The target was eukaryotic translation initiation factor 1 from Dictyostelia.

Target sequence: MSSIQNLNSADPFAEDSNLGGDSGISYVHIRIFQRSGRKAVTTVEGLPPKIDLKKILKHLKKSLNCNGNIVEEENLGMIIKLQGDKRKEIALFLIEEKISQKPSIKIHGF

Starting minibinder sequence: DYLAYYLVYKILDKYYDLIEEYGSKSTINRLVSIARKALNADSEDEVYDYADEFASVFNKLDDDINFDFVKVYDLMLEAWKIYKANQ

Co-folded model of the target and the binder:
Amino acid sequence: MSSIQNLNSADPFAEDSNLGGDSGISYVHIRIFQRSGRKAVTTVEGLPPKIDLKKILKHLKKSLNCNGNIVEEENLGMIIKLQGDKRKEIALFLIEEKISQKPSIKIHGF
Amino acid sequence: DYLAYYLVYKILDKYYDLIEEYGSKSTINRLVSIARKALNADSEDEVYDYADEFASVFNKLDDDINFDFVKVYDLMLEAWKIYKANQ
Repeated sequence: MSSIQNLNSADPFAEDSNLGGDSGISYVHIRIFQRSGRKAVTTVEGLPPKIDLKKILKHLKKSLNCNGNIVEEENLGMIIKLQGDKRKEIALFLIEEKISQKPSIKIHGF
Repeated sequence: DYLAYYLVYKILDKYYDLIEEYGSKSTINRLVSIARKALNADSEDEVYDYADEFASVFNKLDDDINFDFVKVYDLMLEAWKIYKANQ
């Protein structure tokens, strides 16, 4: 598919050329984990390290009216967890705020 | 109410002393009330609803509190199942 992209103008908050060479292939992974019947948790991994995750979490909790927290993994970085299935809402937010691009977002199920 | 207090203590973990010292005693009482309702719930869906209510108290206290809402689900459901099994 010609829609797969390595680098695009949608780099978060910057068009600094220093980022294009090293980080142009990193992906944001959005996953869902079912807890029980209709209760789920959505996770977001791989957000750029320069992004203020606490600010994003605050915004998402308010705009989506849900609970959430951040987990820091020593080897994997920061992971945002949100109550419910918020995969579509999170992907749209990341694109609208120019934090990531659609080709760089991988949405997983089950 | 002893079981409800213990459940709140387990859920809050390191935040218990912080909330008791810097928050209000009414907040702890509110959390205990929610935990008691969860233990007396009639279904898992109700337990999850009370767990969401429990976690939302933290969203109102401080925007910077990084509370593990998934822990609330696990602990409340486990406590509820044990409690119902012994009735």

All structures and shifts in binding were predicted by computation, and none was checked experimentally.

## Mutant 1: Asp52Pro and Asp63Glu

On a first pass, Asp52Pro with Asp63Glu appeared to hurt predicted binding severely. Binder Asp52, in helix 3, had formed a salt bridge with target Lys39 and hydrogen bonds with target Asn67 and Gln83, while loop residue Asp63 had paired with target Lys62. The mutant could not be placed reliably. Proline probably distorted the helix besides removing a charge, although neither change was tested alone. The starting sequence remained the working design.

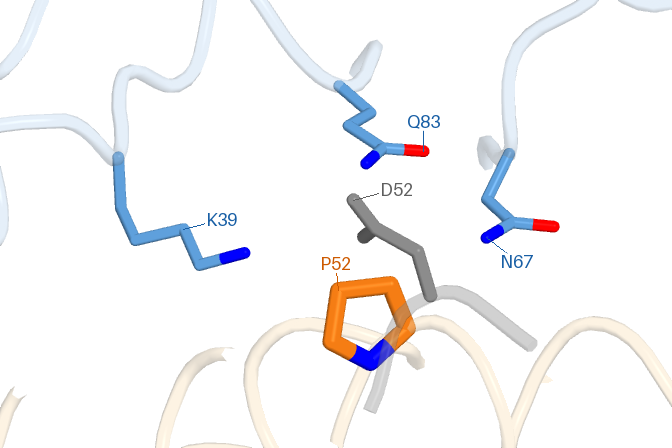
Asp52Pro is shown with the old side chain in gray, the new one in orange, and target Lys39, Asn67 and Gln83 in blue. Here and below, any dashes link polar atoms that lie close in one sampled model; only those that persist from model to model count as bonds in the text.

## Mutant 2: Phe67Ile

With Phe67Ile, the binder was predicted to bind the target more readily. Either side chain at this loop position only grazed target Gly68 and Asn69. Neighboring binder Asp68, however, gained contact with target Asn69 and a salt bridge to target Lys81, while binder Ala55 and Asn66 lost some packing. The smaller, branched residue may have let the loop settle differently. Phe67Ile was carried forward.

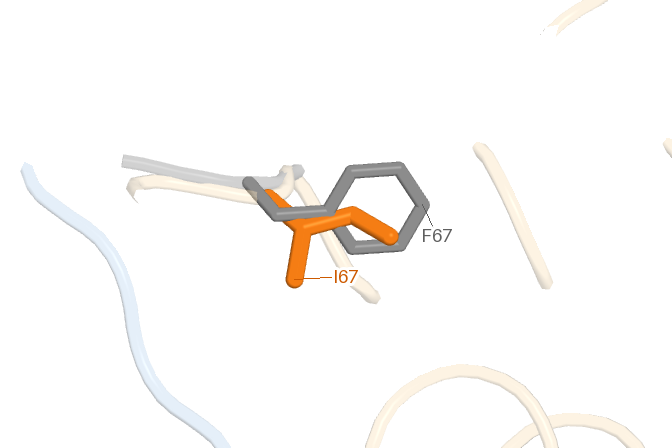
Phe67Ile is shown with no target residue near enough to draw.

## Mutant 3: Asn66Thr and Asp74Met

What Asn66Thr and Asp74Met produced was weaker predicted binding. In the binder loop, Asn66 had hydrogen-bonded to the backbone of target Ile70, whereas the shorter threonine made only glancing contacts. In helix 4, methionine gave up the salt bridge between Asp74 and target Arg35. Either loss could have contributed, and both changes were discarded.

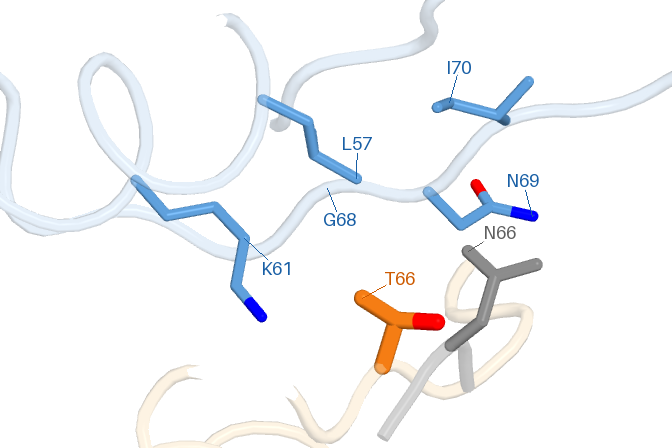
Asn66Thr is shown with target Leu57, Lys61, Gly68, Asn69 and Ile70.

## Mutant 4: Glu21Lys and Tyr73Glu

The mutant carrying Glu21Lys and Tyr73Glu gained predicted affinity. In binder helix 4, Tyr73 had rested against target Arg35, and glutamate replaced this contact with a salt bridge. Position 21, in helix 1, had no lasting target contact before or after. The new charge pair was the likelier cause, though it was not isolated. Both changes entered the working design.

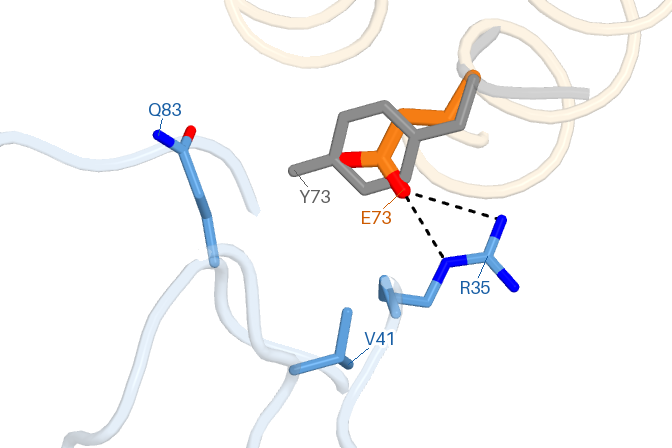
Tyr73Glu is shown with target Arg35, Val41 and Gln83.

## Mutant 5: Tyr5Glu and Ala35Ile

Once Tyr5Glu and Ala35Ile were introduced, modelled binding became neither appreciably tighter nor weaker. These binder positions, in helices 1 and 2, made no persistent contact with the target in either form, which was consistent with the outcome. Neither change was kept.

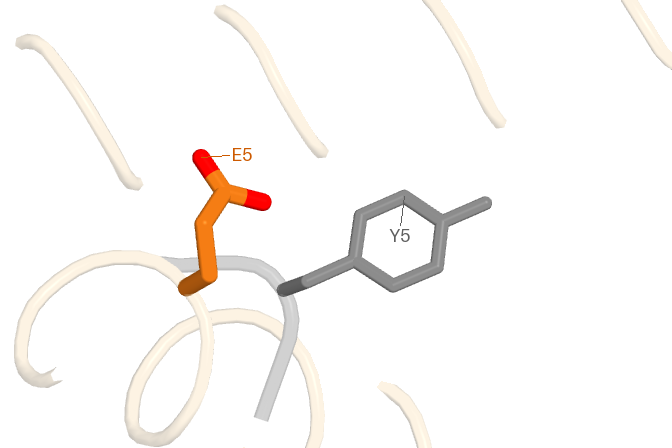
Tyr5Glu is shown with the old binder overlaid on the new pose and no target residue within drawing range.

## Mutant 6: Asp49Gln

For Asp49Gln, computed affinity declined from that of the working design. Binder Asp49, in helix 3, had formed salt bridges with target Arg38 and Lys39, but glutamine only brushed Lys39. The bridge from binder Asp52 to that lysine also disappeared. This single change suggested that the basic patch called for a negative charge, with a neutral amide being a poor substitute. Aspartate was retained.

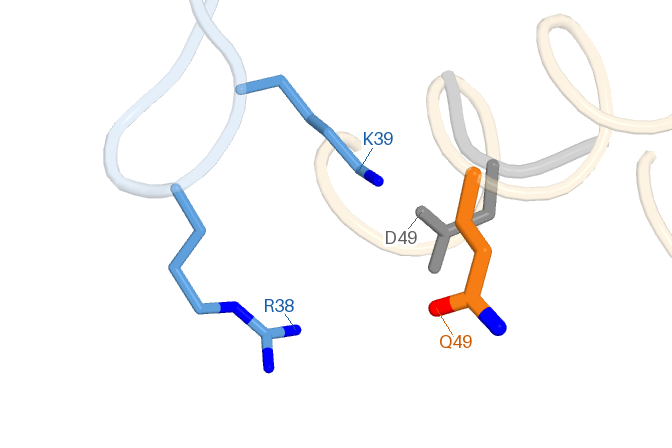
Asp49Gln is shown with target Arg38 and Lys39.

## Mutant 7: Asp45Leu, Asp68Ala and Phe69Leu

Asp45Leu, Asp68Ala and Phe69Leu together appeared to hurt predicted binding greatly, and no dependable complex emerged. Binder Asp45, in helix 3, had hydrogen-bonded to target Ser36 and Gly37 and paired with target Arg38, which a leucine side chain cannot do. Phe69, in helix 4, had covered target Val41, Asn67, Gly68 and Lys81 through Gln83. These positions probably mattered more than binder Asp68, by then marginal at the interface. All were left as before.

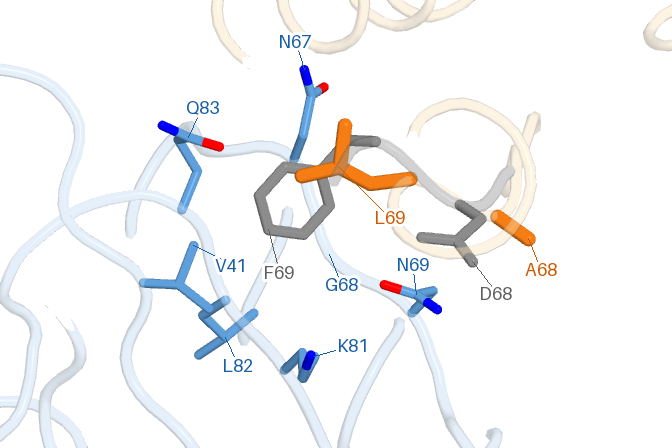
Phe69Leu and Asp68Ala are shown with target Val41, Asn67 through Asn69, and Lys81 through Gln83.

## Mutant 8: Asp45Tyr, Tyr48Arg and Asn66Arg

Bearing Asp45Tyr, Tyr48Arg and Asn66Arg, the binder was expected to bind far less readily. Its position on the target became uncertain. The changes removed the Asp45 carboxylate, the helix 3 ring that lay against target Arg35, Ser36 and Lys39, and the loop amide then bonded to target Lys61. Repulsion between the new arginines and these basic surroundings was a plausible contributor. The mutant was dropped.

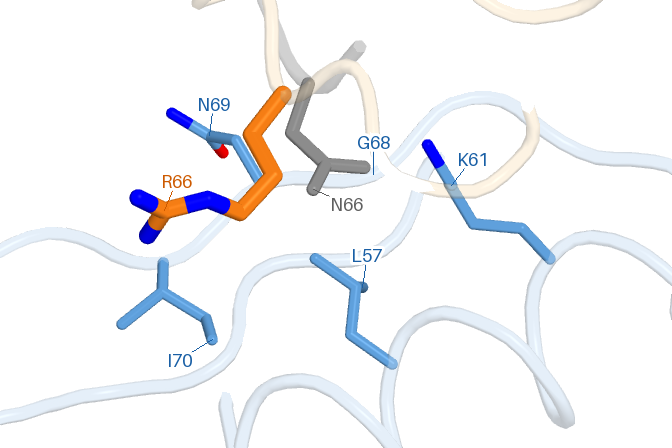
Asn66Arg is shown with target Leu57, Lys61, Gly68, Asn69 and Ile70.

## Mutant 9: Asp63Tyr

Asp63Tyr produced essentially unaltered binding in the prediction. This binder loop position lost its salt bridge to target Lys62, but tyrosine lay along target Lys58, Lys61 and Lys62 and made a backbone hydrogen bond to Lys61. Lysines have long aliphatic stems, so the added packing may have offset the lost charge pair. The working design kept Asp63.

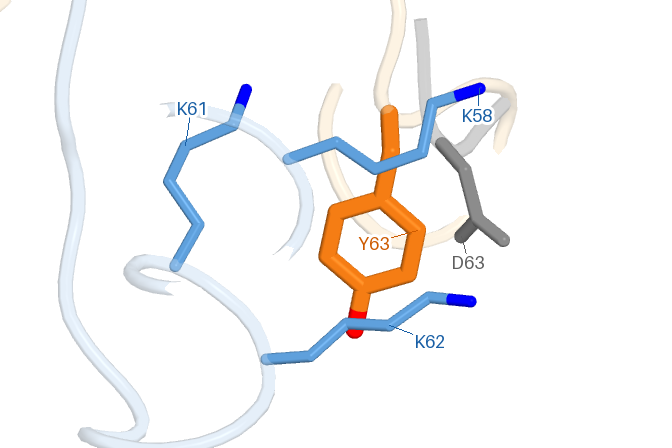
Asp63Tyr is shown with target Lys58, Lys61 and Lys62.

## Mutant 10: Asp45Ser, Asp64Ser and Ile65Arg

The mutant combining Asp45Ser, Asp64Ser and Ile65Arg lost predicted affinity. Ser45 did not keep the hold on target Ser36 through Arg38, and binder Tyr48 shifted from its usual partners onto target Gly37 and Arg38. In the binder loop, position 64 lost a salt bridge to target Lys58, and position 65 a backbone hydrogen bond to target Lys61. The effects could not be separated, and none of the changes was adopted.

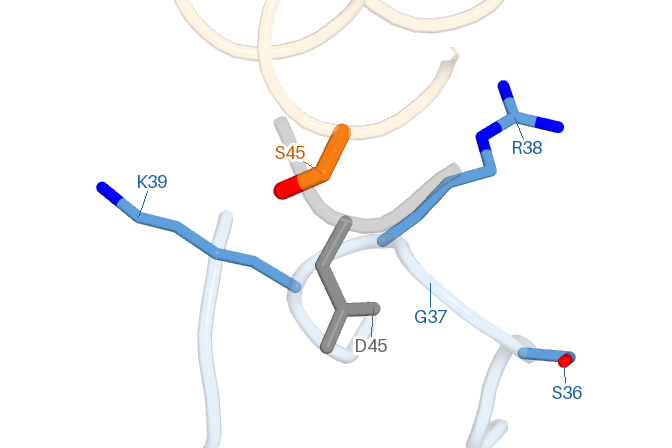
Asp45Ser is shown with target Ser36, Gly37, Arg38 and Lys39.

## Mutant 11: Ile28Glu and Glu73Tyr

Once Ile28Glu and Glu73Tyr were introduced, the design became a weaker predicted binder. Restoring tyrosine removed the salt bridge to target Arg35 and left only faint contacts, supporting the interpretation of mutant 4. Binder position 28, in helix 2, did not steadily engage the target, although a charge there might have disturbed the fold. The working design was unchanged.

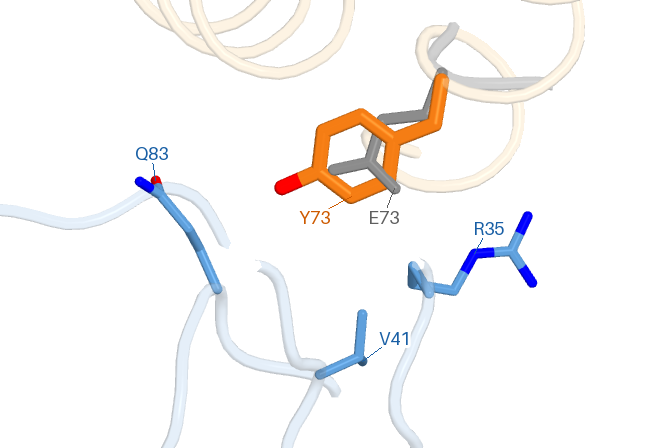
Glu73Tyr is shown with target Arg35, Val41 and Gln83.

## Mutant 12: Tyr48Gln, Asp52Asn and Asp68Tyr

For Tyr48Gln, Asp52Asn and Asp68Tyr, computed affinity fell far below that of the working design, with no trustworthy bound arrangement. Binder helix 3 lost both the ring beside target Arg35, Ser36 and Lys39 and the charge that Asp52 had offered to that lysine. These losses seemed the likeliest explanation, though added bulk at binder position 68, near target Asn69, could not be excluded. The mutant was set aside.

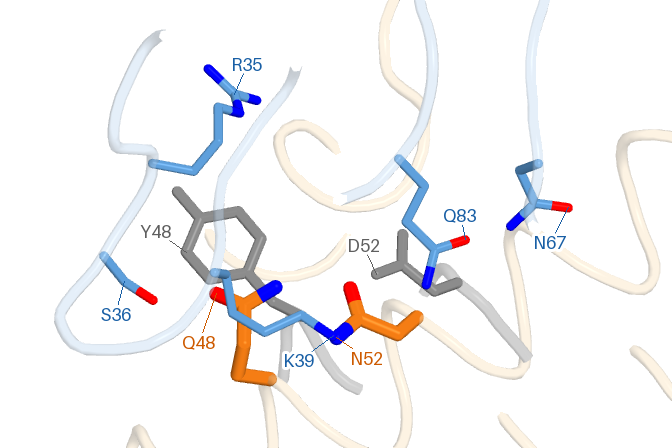
Asp52Asn and Tyr48Gln are shown with the mutant overlaid on the earlier design's pose, beside target Arg35, Ser36, Lys39, Asn67 and Gln83.

## Mutant 13: Asp42Glu, Tyr48Phe and Val72Ala

Asp42Glu, Tyr48Phe and Val72Ala together appeared to help predicted binding. Binder Phe48 preserved the packing against target Arg35, Ser36 and Lys39, suggesting that the tyrosine hydroxyl was dispensable. Binder positions 42, in a loop, and 72, in helix 4, had no sustained target contact in either form. The contacts did not clearly explain the gain. All three changes were carried forward.

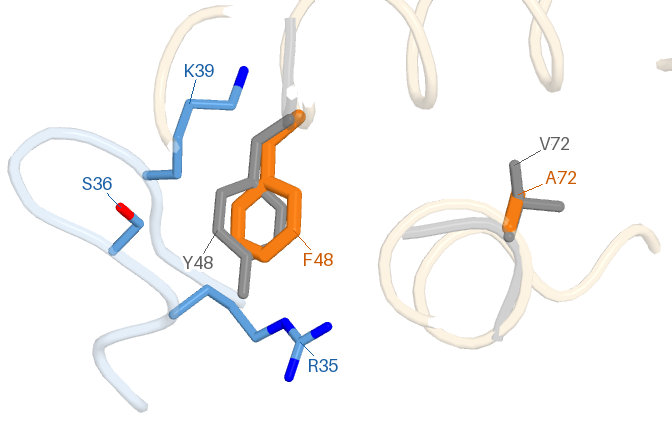
Tyr48Phe and Val72Ala are shown with target Arg35, Ser36 and Lys39.

## Mutant 14: Phe48Pro, Asp52Asn and Asn66Ser

With Phe48Pro, Asp52Asn and Asn66Ser, the binder was predicted to bind much less readily. Proline forfeited the aromatic packing and may have bent helix 3, since binder Asp45 also lost its hydrogen bonds to target Ser36 and Gly37. Asn52 lacked the salt bridge to target Lys39 and the hydrogen bond to target Gln83. Ser66 traded a hydrogen bond with target Ile70 for bonds to target Lys61 and Gly68. The changes were rejected together.

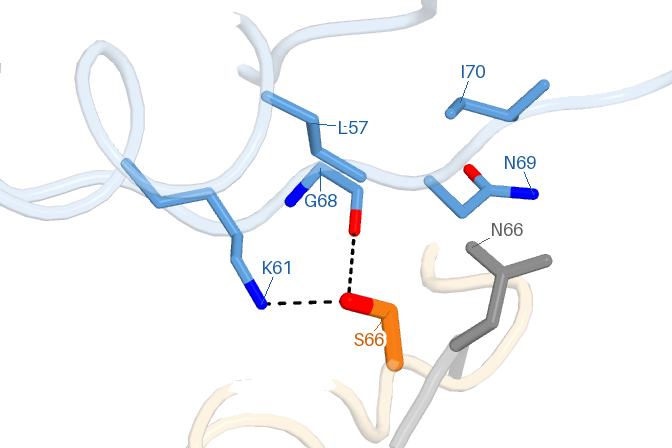
Asn66Ser is shown with target Leu57, Lys61, Gly68, Asn69 and Ile70.

## Mutant 15: Phe69Pro

What Phe69Pro produced was weaker modelled binding. At the start of binder helix 4, proline still met target Gly68, Lys81 and Gln83 but no longer reached target Val41, Asn67 or Leu82. Binder Asp52 also lost its hydrogen bond to target Gln83. The larger aromatic ring apparently covered these strands better, and it was retained.

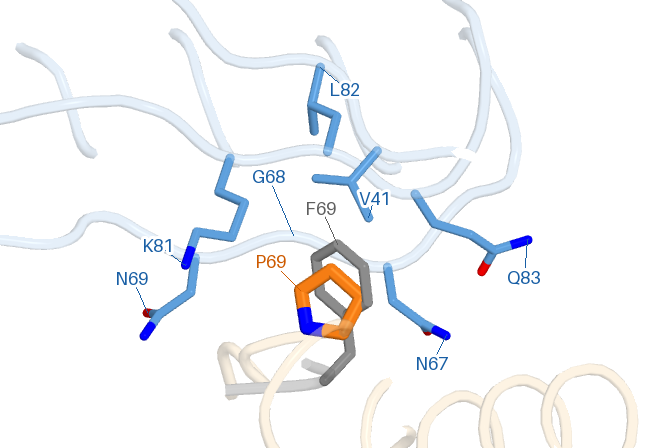
Phe69Pro is shown with target Val41, Asn67 through Asn69, and Lys81 through Gln83.

## Mutant 16: Glu46Lys, Ile67Val and Val70Thr

The mutant with Glu46Lys, Ile67Val and Val70Thr lost a great deal of predicted affinity. Thr70, in binder helix 4, gained hydrogen bonds to target Arg35 and Lys81, and loop residue Val67 stayed peripheral. However, binder Ser56 and Asn59 lost hydrogen bonds to target Asn67 and Lys61, respectively. Lys46 reversed a helix 3 charge near target Arg38 and may have been repelled, but the contacts did not account for the size of the decline. The mutant was not kept.

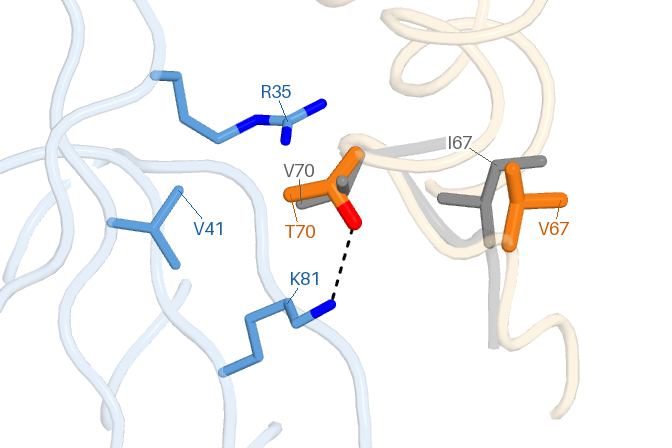
Val70Thr and Ile67Val are shown with target Arg35, Val41 and Lys81.

## The final design and the target's preferences

Mutant 13 was the best design overall, carrying Glu21Lys, Asp42Glu, Tyr48Phe, Phe67Ile, Val72Ala and Tyr73Glu. Its interface was confidently modelled, and its predicted binding far exceeded that of the starting design.

Final sequence: DYLAYYLVYKILDKYYDLIEKYGSKSTINRLVSIARKALNAESEDEVFDYADEFASVFNKLDDDINIDFVKAEDLMLEAWKIYKANQ

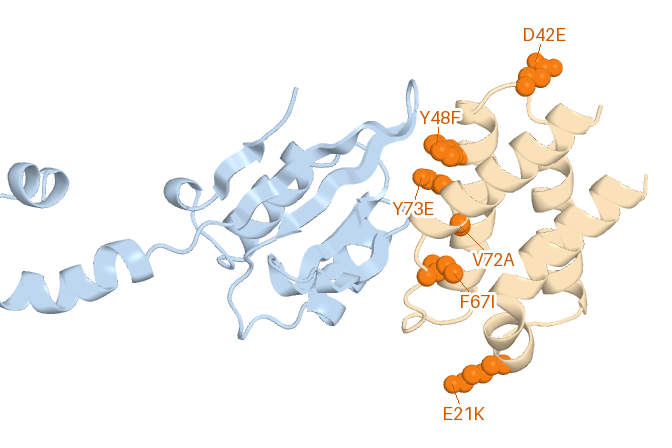
The final complex is shown with the target in pale blue, the binder in pale orange, and side chains that differ from the start as orange spheres.

The predictions favored an acidic binder face against this basic surface: Asp45, Asp49 and Asp52 toward target Arg38 and Lys39, and Glu73 and Asp74 toward target Arg35. Of these acids, only Asp49 was tested alone. Aromatic rings were favored at binder position 48, against target Arg35, Ser36 and Lys39, and at binder position 69, across the target's strands. In the binder loop, isoleucine was preferred to phenylalanine at 67, Asn66 supplied hydrogen bonding, and position 63 accepted aspartate or tyrosine.

The predictions disfavored mutants that neutralized those helical acids, removed either ring, put proline in the interface helices, or brought positive charges near the target's arginines and lysines.